# Fitting a minibinder to a YdhG-like domain

How can a small helical protein grip a surface where aromatic rings sit among charged side chains? Rings favor nonpolar cover, while charges need water or a polar partner. The YdhG-like domain-containing protein from Lentilactobacillus poses this problem to our 64-residue binder. All structures and binding effects here are inferred by computation, not observed in experiments.

Target sequence: MPKKPSVRNFNEYVSISAPGAQPLLIGLRNQILSETESVSETISWSQPFFVLPDKKISTSAYKDHVSLQTSLDLTDSITSQAKAAGYTTGQKRLNIKFDQELPTQIISEIIKQSANP

Starting binder: SSDDEEYFNDFLRDNKDPIRSYIRKYKKAGYSSEEAVDLLMKEMDSQGGIPSGFVKKFVIKEFN

A model of the two together, with the target as the first chain:
């Protein structure tokens, strides 16, 4: 795979992403922004970051899925819910294929975990 | 896992130049490969989600 073009913000990242990733990325951003009060957005390490007071969440798009990354280990509760609902996980990461809906309950738990005051 | 390896490979492809720049800086400064892994993970982990085992493997390779 060739290196992705440099991007300056979330909207540019979406525009260079696979068509199937675009609605998932937008939905993820909307949910994160709606469920947090103190969040700033930046591009770091070539991908979108949502910086909370204590923790960070990032998103990334690939040819067939979108990922949500956290700076905390996913809890057993989160990984069990993801597996039961047909989603895969990696180290500190949730994967969402283009033909899947956003798992809003699981995403909300990840956001809450990361935004814990 | 194979998922973590794919994530790291894509991350490395997109960020290779800055990653290698840090590694070269640490090597020039006289750090061991283990110290360089710790320093690089501190830089990268503050950005979230990076599989540490694959970072370690890459740093060791670059040091040799």

Each variant is made from, and compared with, the reference: the best design so far. Residues belong to the binder unless marked as the target's.

## 1. D4N and D14E

In the first helix, Asp4 forms a salt bridge with target Arg93 and hydrogen-bonds to target Gln91's backbone. Asp14 bonds with target Lys4 and Ser46. Which way does affinity move?

Prediction: Sharply downward. No reliable binding pose emerges. Losing Asp4's charge may matter, but so may lengthening Asp14.

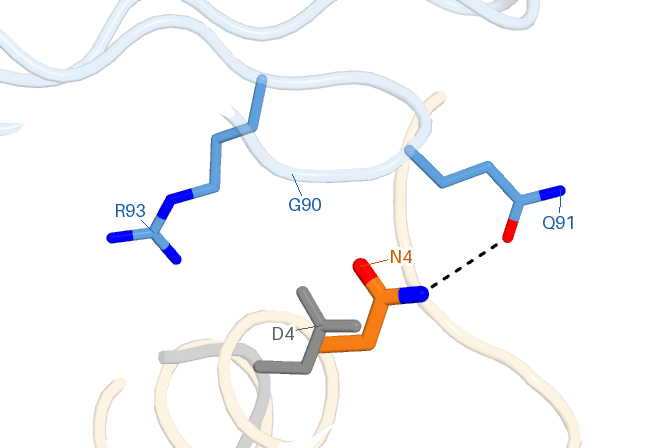
D4N near target Gly90, Gln91 and Arg93, with the old side chain gray, the new one orange and target residues blue. In every panel, a dashed line is a polar contact in that particular model; the text goes by what most predictions agree on, which may be fewer bonds.

## 2. D4W, D14Q and N15I

Both aspartates change again, along with Asn15, which hydrogen-bonds to target Ser46 and the backbone of target Trp45. Does this raise, lower or preserve binding?

Prediction: It lowers it greatly, leaving the placement uncertain. Removing several polar anchors together probably costs too much.

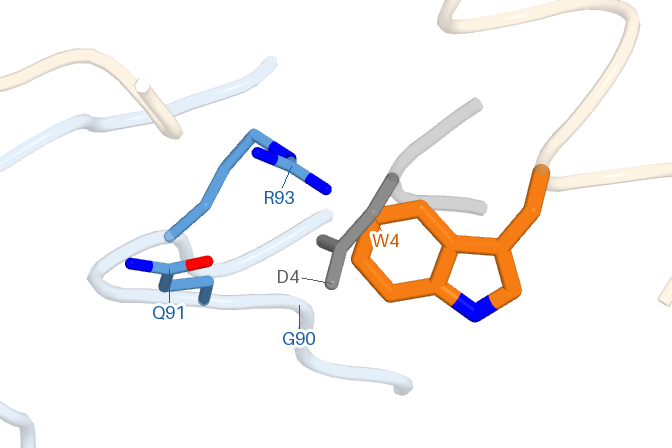
D4W, overlaid on the earlier pose, near target Gly90, Gln91 and Arg93.

## 3. D4H and Y22R

Asp4 pairs with target Arg93, and Tyr22 leans against target Trp45. Are these changes good or bad for binding?

Prediction: Very bad, with no trustworthy pose. Histidine lacks the negative charge, and arginine may suit this mostly basic site poorly.

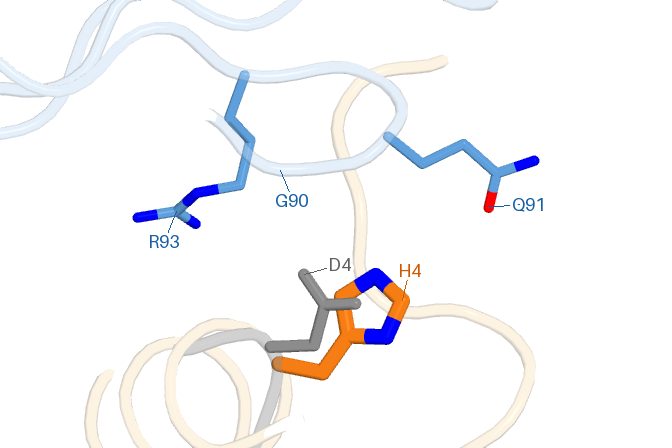
D4H near target Gly90, Gln91 and Arg93.

## 4. D10N, Q47H and I50V

Asp10 touches target Tyr62, Gln47 in the second helix meets target Trp45 and Phe49, and loop residue Ile50 grazes target Gln91. What happens to binding?

Prediction: It goes up, and this variant becomes the reference. Asn10 and Val50 keep similar contacts, while His47 lies against target Phe49 and Gln69. A polar ring may suit that mixed patch, though no change is isolated.

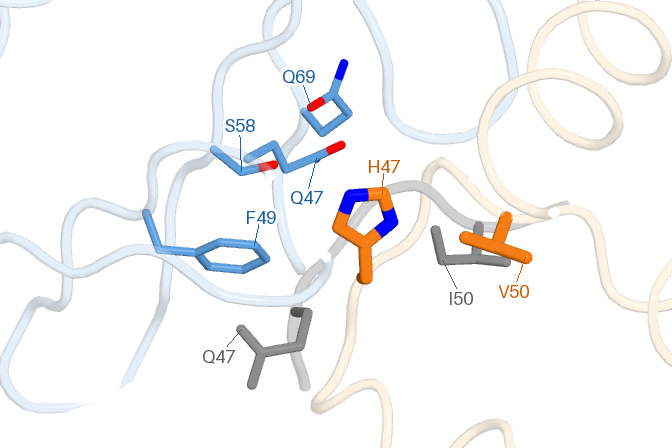
Q47H and I50V, with the old binder overlaid on the new pose, near target Gln47, Phe49, Ser58 and Gln69.

## 5. D14N and P18L

Asp14 now forms a salt bridge with target Lys4, and Pro18 touches target Trp45. Would this variant bind less well than the reference?

Prediction: No, about as well, so the reference stays. Asn14 keeps the backbone bond to target Ser46, and Leu18 still meets the tryptophan. The salt bridge seems dispensable here.

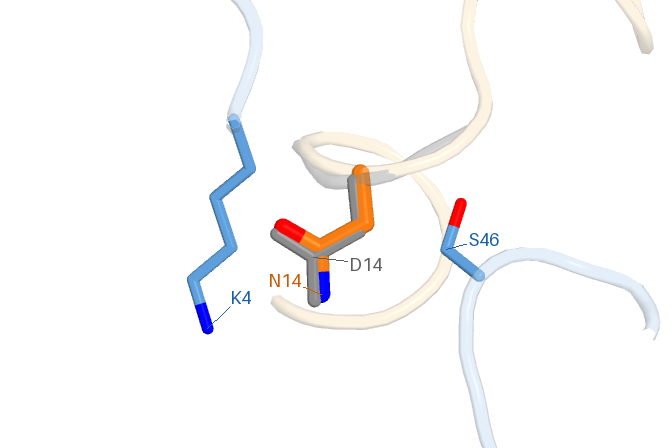
D14N near target Lys4 and Ser46.

## 6. D4E and R13S

Asp4 holds target Gln91 and Arg93, while Arg13 rests on target Met1, near the like charge of target Lys4. May I ask whether these changes are bad news?

Prediction: Yes, binding weakens. Glu4 retains both bonds, but Ser13 loses touch. Either the longer acid or the lost packing could be responsible.

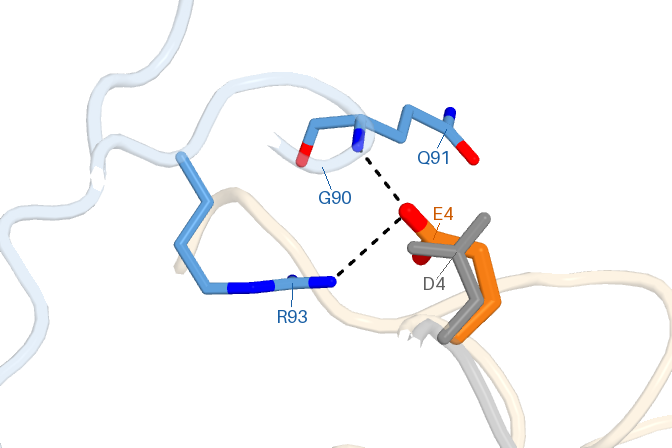
D4E near target Gly90, Gln91 and Arg93.

## 7. D3Q, S46V and V50H

Asp3 bonds with target Arg93 and Asn95. Ser46 brushes target Thr70 and Ser71, and Val50 skims target Gln91. Where does affinity go?

Prediction: It stays about level, and the reference stands. Gln3 hydrogen-bonds to target Thr88, Val46 nestles near target Phe49 and Lys56, and His50 bonds to target Gln91. Losses, including Asp3's salt bridge and His47's contact with target Phe49, may offset these gains.

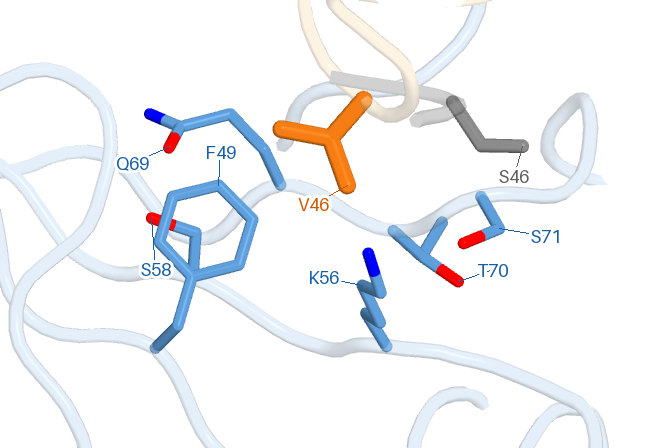
S46V, with the old binder overlaid on the new pose, near target Phe49, Lys56, Gln69 and Thr70.

## 8. N15S and H47Y

Asn15 hydrogen-bonds to target Trp45 and Ser46, and His47 contacts target Phe49 and Gln69. Is binding raised, lowered or preserved?

Prediction: Lowered substantially. Tyr47 reaches target Ser44, Trp45 and Phe49, but the shorter Ser15 loses both hydrogen bonds. That loss is a plausible cause, although the bulkier ring could contribute.

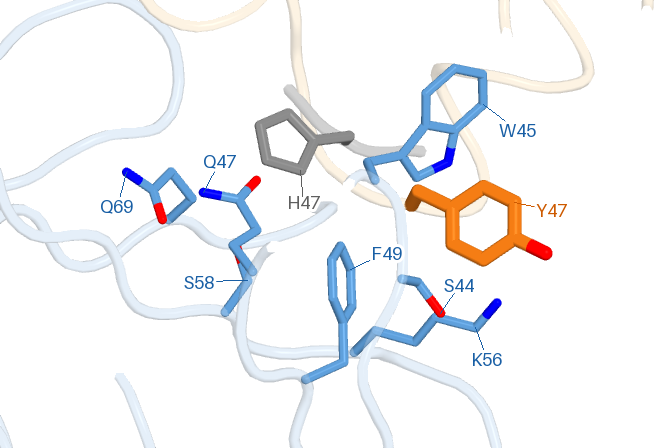
H47Y near target Ser44, Trp45, Phe49 and Gln69.

## 9. N10D, S46G and H47Q

Two starting residues return and Ser46 loses its side chain. Asn10 touches target Tyr62, Ser46 grazes target Thr70 and Ser71, and His47 meets target Phe49 and Gln69. Good or bad?

Prediction: Neither, so the reference is kept. Asp10 and Gln47 maintain the aromatic contacts, and Gly46's backbone bonds to target Ser58. Neither Asn10 nor His47 appears essential, though glycine may compensate.

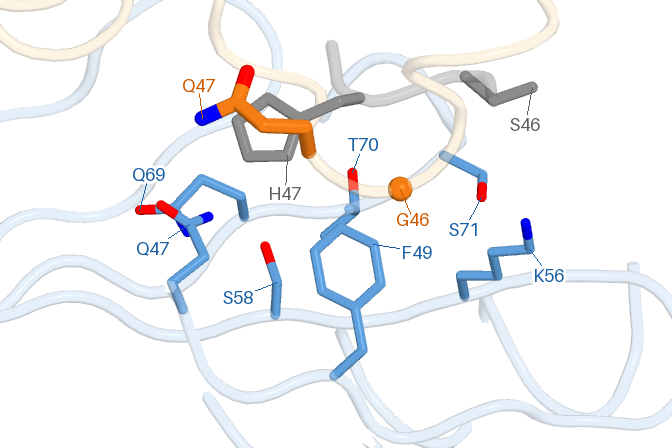
H47Q and S46G near target Phe49, Ser58, Gln69 and Thr70.

## 10. M44I and G49I

Met44 lies against target Trp45, and Gly49, in the following loop, makes a backbone hydrogen bond to target Arg93. What becomes of binding?

Prediction: It rises, giving a new reference. Both isoleucines contact target Trp45, and the pose shifts: Asp3 leaves target Arg93 for target His65, and Glu6 meets target Tyr62. Better nonpolar cover of the tryptophan probably outweighs the lost polar bonds.

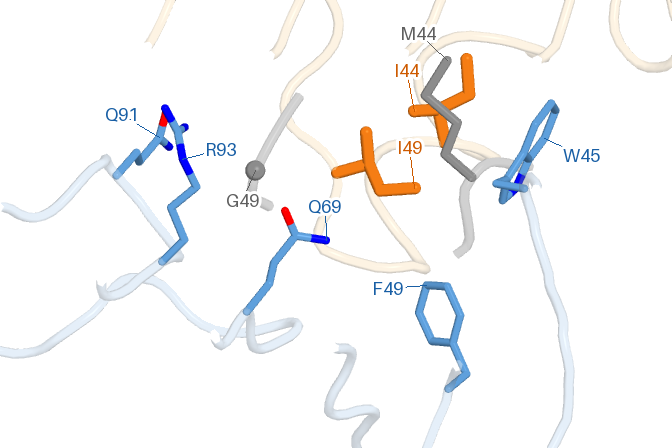
G49I and M44I near target Trp45, Phe49 and Arg93.

## 11. P18E, E43D and S46D

Pro18 rests on target Trp45, Glu43 only brushes it, and Ser46 grazes target Lys56 and Ser71. Would this variant bind less well?

Prediction: Yes, less well. Glu18 still touches the tryptophan, Asp43 hydrogen-bonds to it, and Asp46 remains peripheral. Asp3 loses target His65, but the contacts offer no clear explanation.

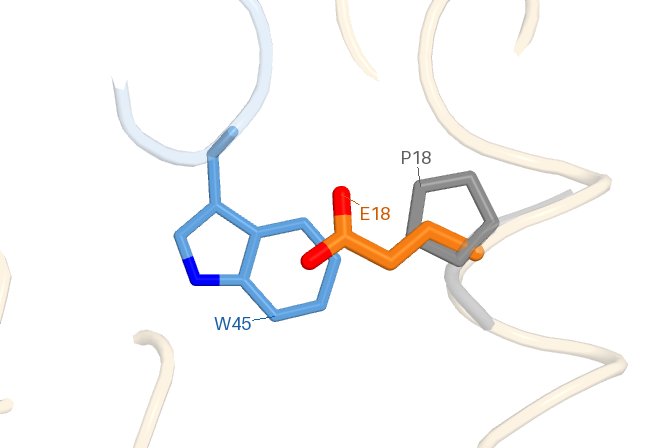
P18E beside target Trp45.

## 12. D14A and I19V

Asp14's backbone bonds to target Ser46, and Ile19 presses against target Trp45. Is trimming both side chains bad news?

Prediction: Yes, binding falls steeply. Ala14 keeps the backbone bond, but Val19 scarcely reaches the ring, and Asp3 and Asp4 resume their starting contacts. Looser packing around the tryptophan may be the cause.

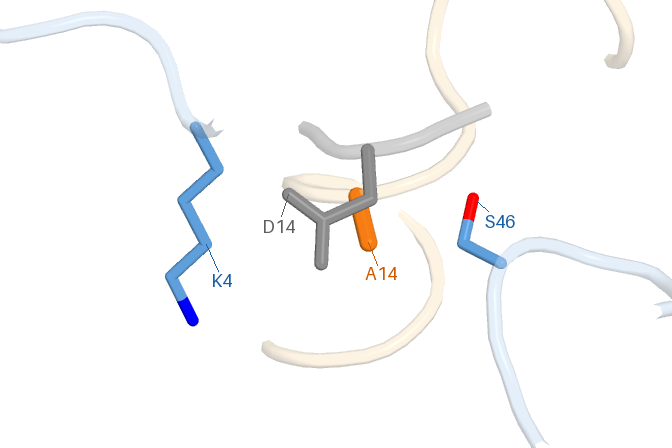
D14A near target Lys4 and Ser46.

## 13. F11H and D45E

Phe11 sits against target Trp45, and Asp45 forms a salt bridge with target Lys92. In which direction does affinity move?

Prediction: Far downward, without a dependable pose. Histidine may be too polar for this spot, and glutamate may misplace the charge.

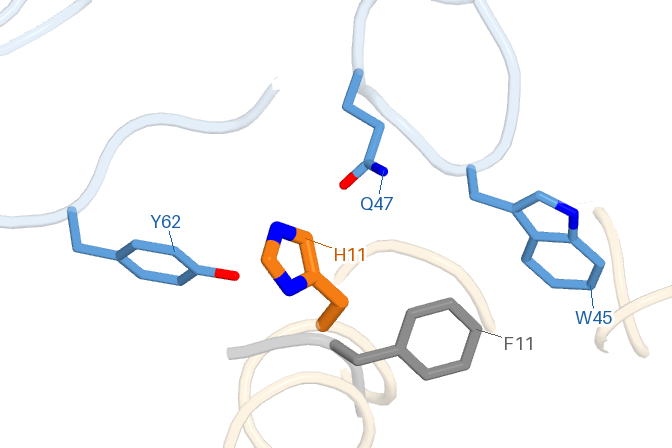
F11H near target Trp45, Gln47 and Tyr62.

## 14. Y22F and D45E

Tyr22, which touches target Trp45, loses its hydroxyl, and Asp45, the partner of target Lys92, lengthens. Does this raise, lower or preserve binding?

Prediction: It lowers it. Neither new residue holds a lasting contact with the target. Keeping an acid at position 45 seems insufficient to keep its salt bridge. The milder loss than in variant 13 hints that F11H did additional harm there.

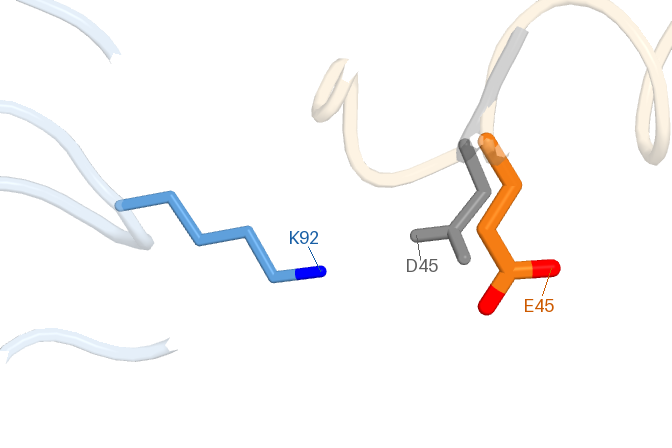
D45E near target Lys92.

## 15. P18E, M41F and S46D

Pro18 contacts target Trp45, Met41 has no regular target partner, and Ser46 skims target Lys56 and Ser71. Is this combination good or bad?

Prediction: Good, and it becomes the reference. Glu18 stays on the tryptophan, Asp46 grazes target Lys56, and Ile49 gains target Phe49. Phe41 remains off the interface and may adjust the binder's core. Variant 11 shares the other two changes but also carries E43D, so phenylalanine's role is not isolated.

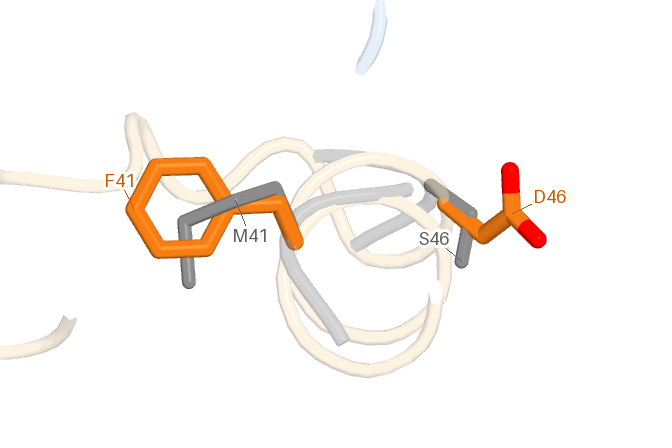
S46D and M41F, with no target residue close enough to draw.

## 16. D14N and I19L

Asp14 contacts target Lys4 and Ser46, and Ile19 abuts target Trp45. What happens to binding?

Prediction: It drops sharply. Asn14 loses the lysine, Leu19 still touches the tryptophan, and Ile49 leaves target Phe49. Variant 5 tolerated D14N in another background, so isoleucine's shape may be what is missed.

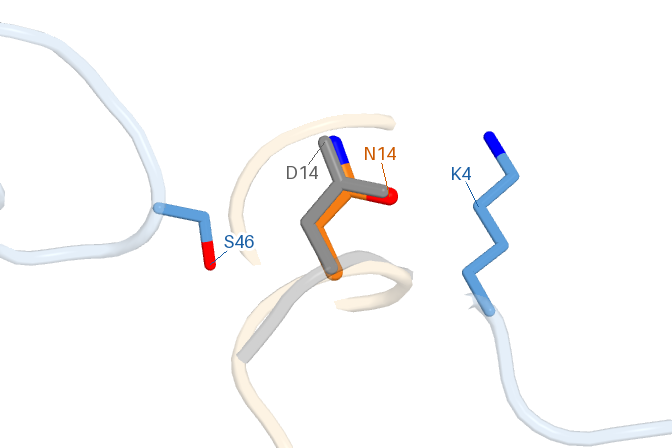
D14N near target Lys4 and Ser46.

## 17. I23V, E34Q and E43D

Ile23 and Glu34 make no sustained target contact, and Glu43 just brushes target Trp45. Would this variant bind less well?

Prediction: No, about equally, and the reference remains. None of the new residues engages the target, which probably explains the tolerance.

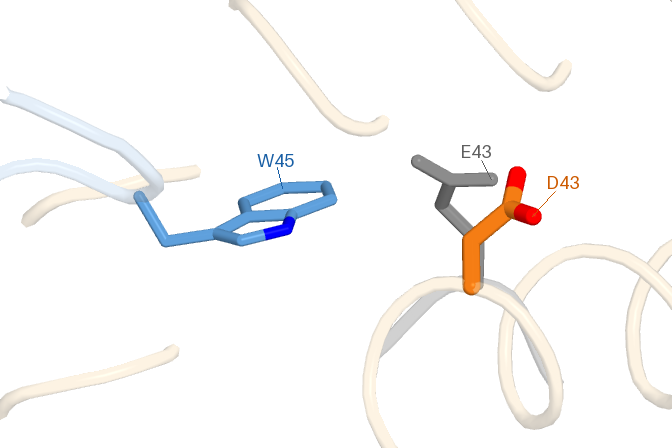
E43D near target Trp45.

## 18. R13E and I23V

Arg13 now only grazes target Lys4, and Ile23 is off the interface. Do these changes spell bad news?

Prediction: No, nor good news, so the reference holds. Glu13 forms no salt bridge, and Asp14 loses target Lys4. Reversing a charge seems to achieve little without a close partner.

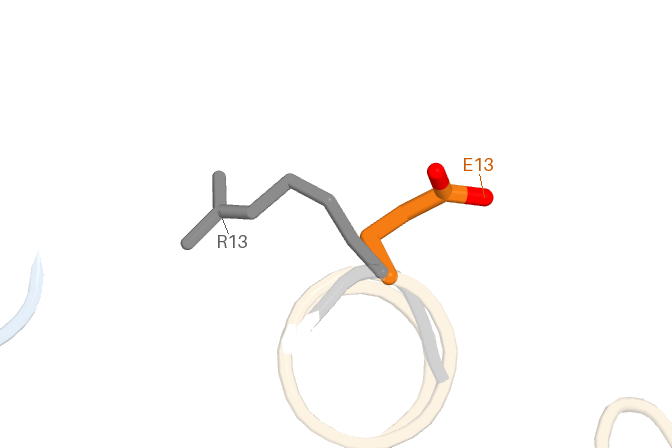
R13E, with no target residue close enough to draw.

## 19. D46G, V50I and V55L

Asp46 skims target Lys56, Val50 rests against target Gln91, and Val55, in the third helix, has no target partner. Which way does affinity go?

Prediction: Steeply downward. None of the replacements keeps a target contact, and Glu6 loses target Tyr62 and Lys63. The changes may disturb the loop carrying Ile49, though their effects cannot be separated.

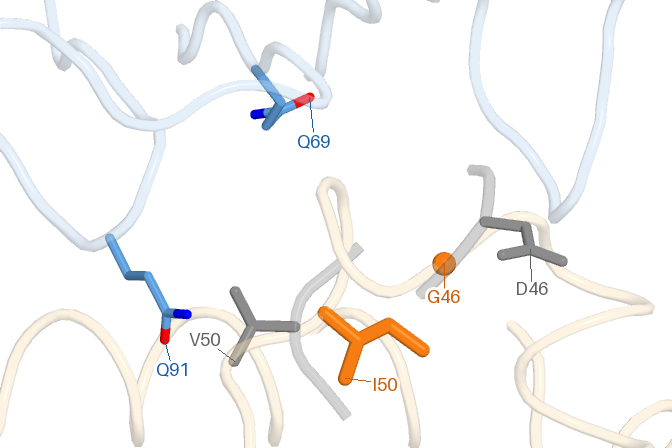
D46G and V50I near target Gln69 and Gln91.

## What this target wants

Variant 15 is the best design overall, carrying D10N, P18E, M41F, M44I, S46D, Q47H, G49I and I50V. It is predicted to bind far better than the start, with a confidently modelled interface.

Final binder: SSDDEEYFNNFLRDNKDEIRSYIRKYKKAGYSSEEAVDLLFKEIDDHGIVPSGFVKKFVIKEFN

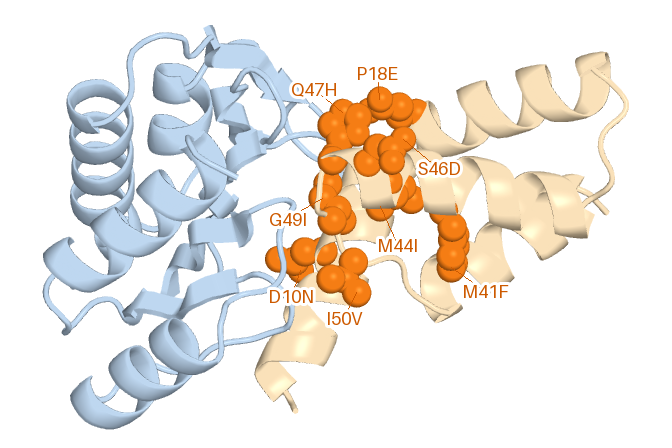
The final complex, with the target pale blue, the binder pale orange and side chains that differ from the start as orange spheres.

The predictions favor enclosing target Trp45 with aromatic Phe11 and Tyr22 and aliphatic Ile19, Leu40, Ile44 and Ile49. His47 and Ile49 extend this cover to target Phe49, and Val50 rests on target Gln91.

Around that center, they favor short polar side chains: Asp4 for target Arg93, Asp45 for target Lys92, and Asn15 for target Ser46 and the backbone of target Trp45. Tyr7 hydrogen-bonds to target Gln69, while Glu6 and Asn10 meet target Tyr62. Positions 23, 34 and 43 appear more forgiving.

Because changes came in groups, individual lessons remain inferences. Still, the predictions argue against replacing Asp4 or Asn15, lengthening Asp45, reshaping Ile19, or putting more polar residues at positions 11 and 22. Even conservative changes deserve caution at these positions.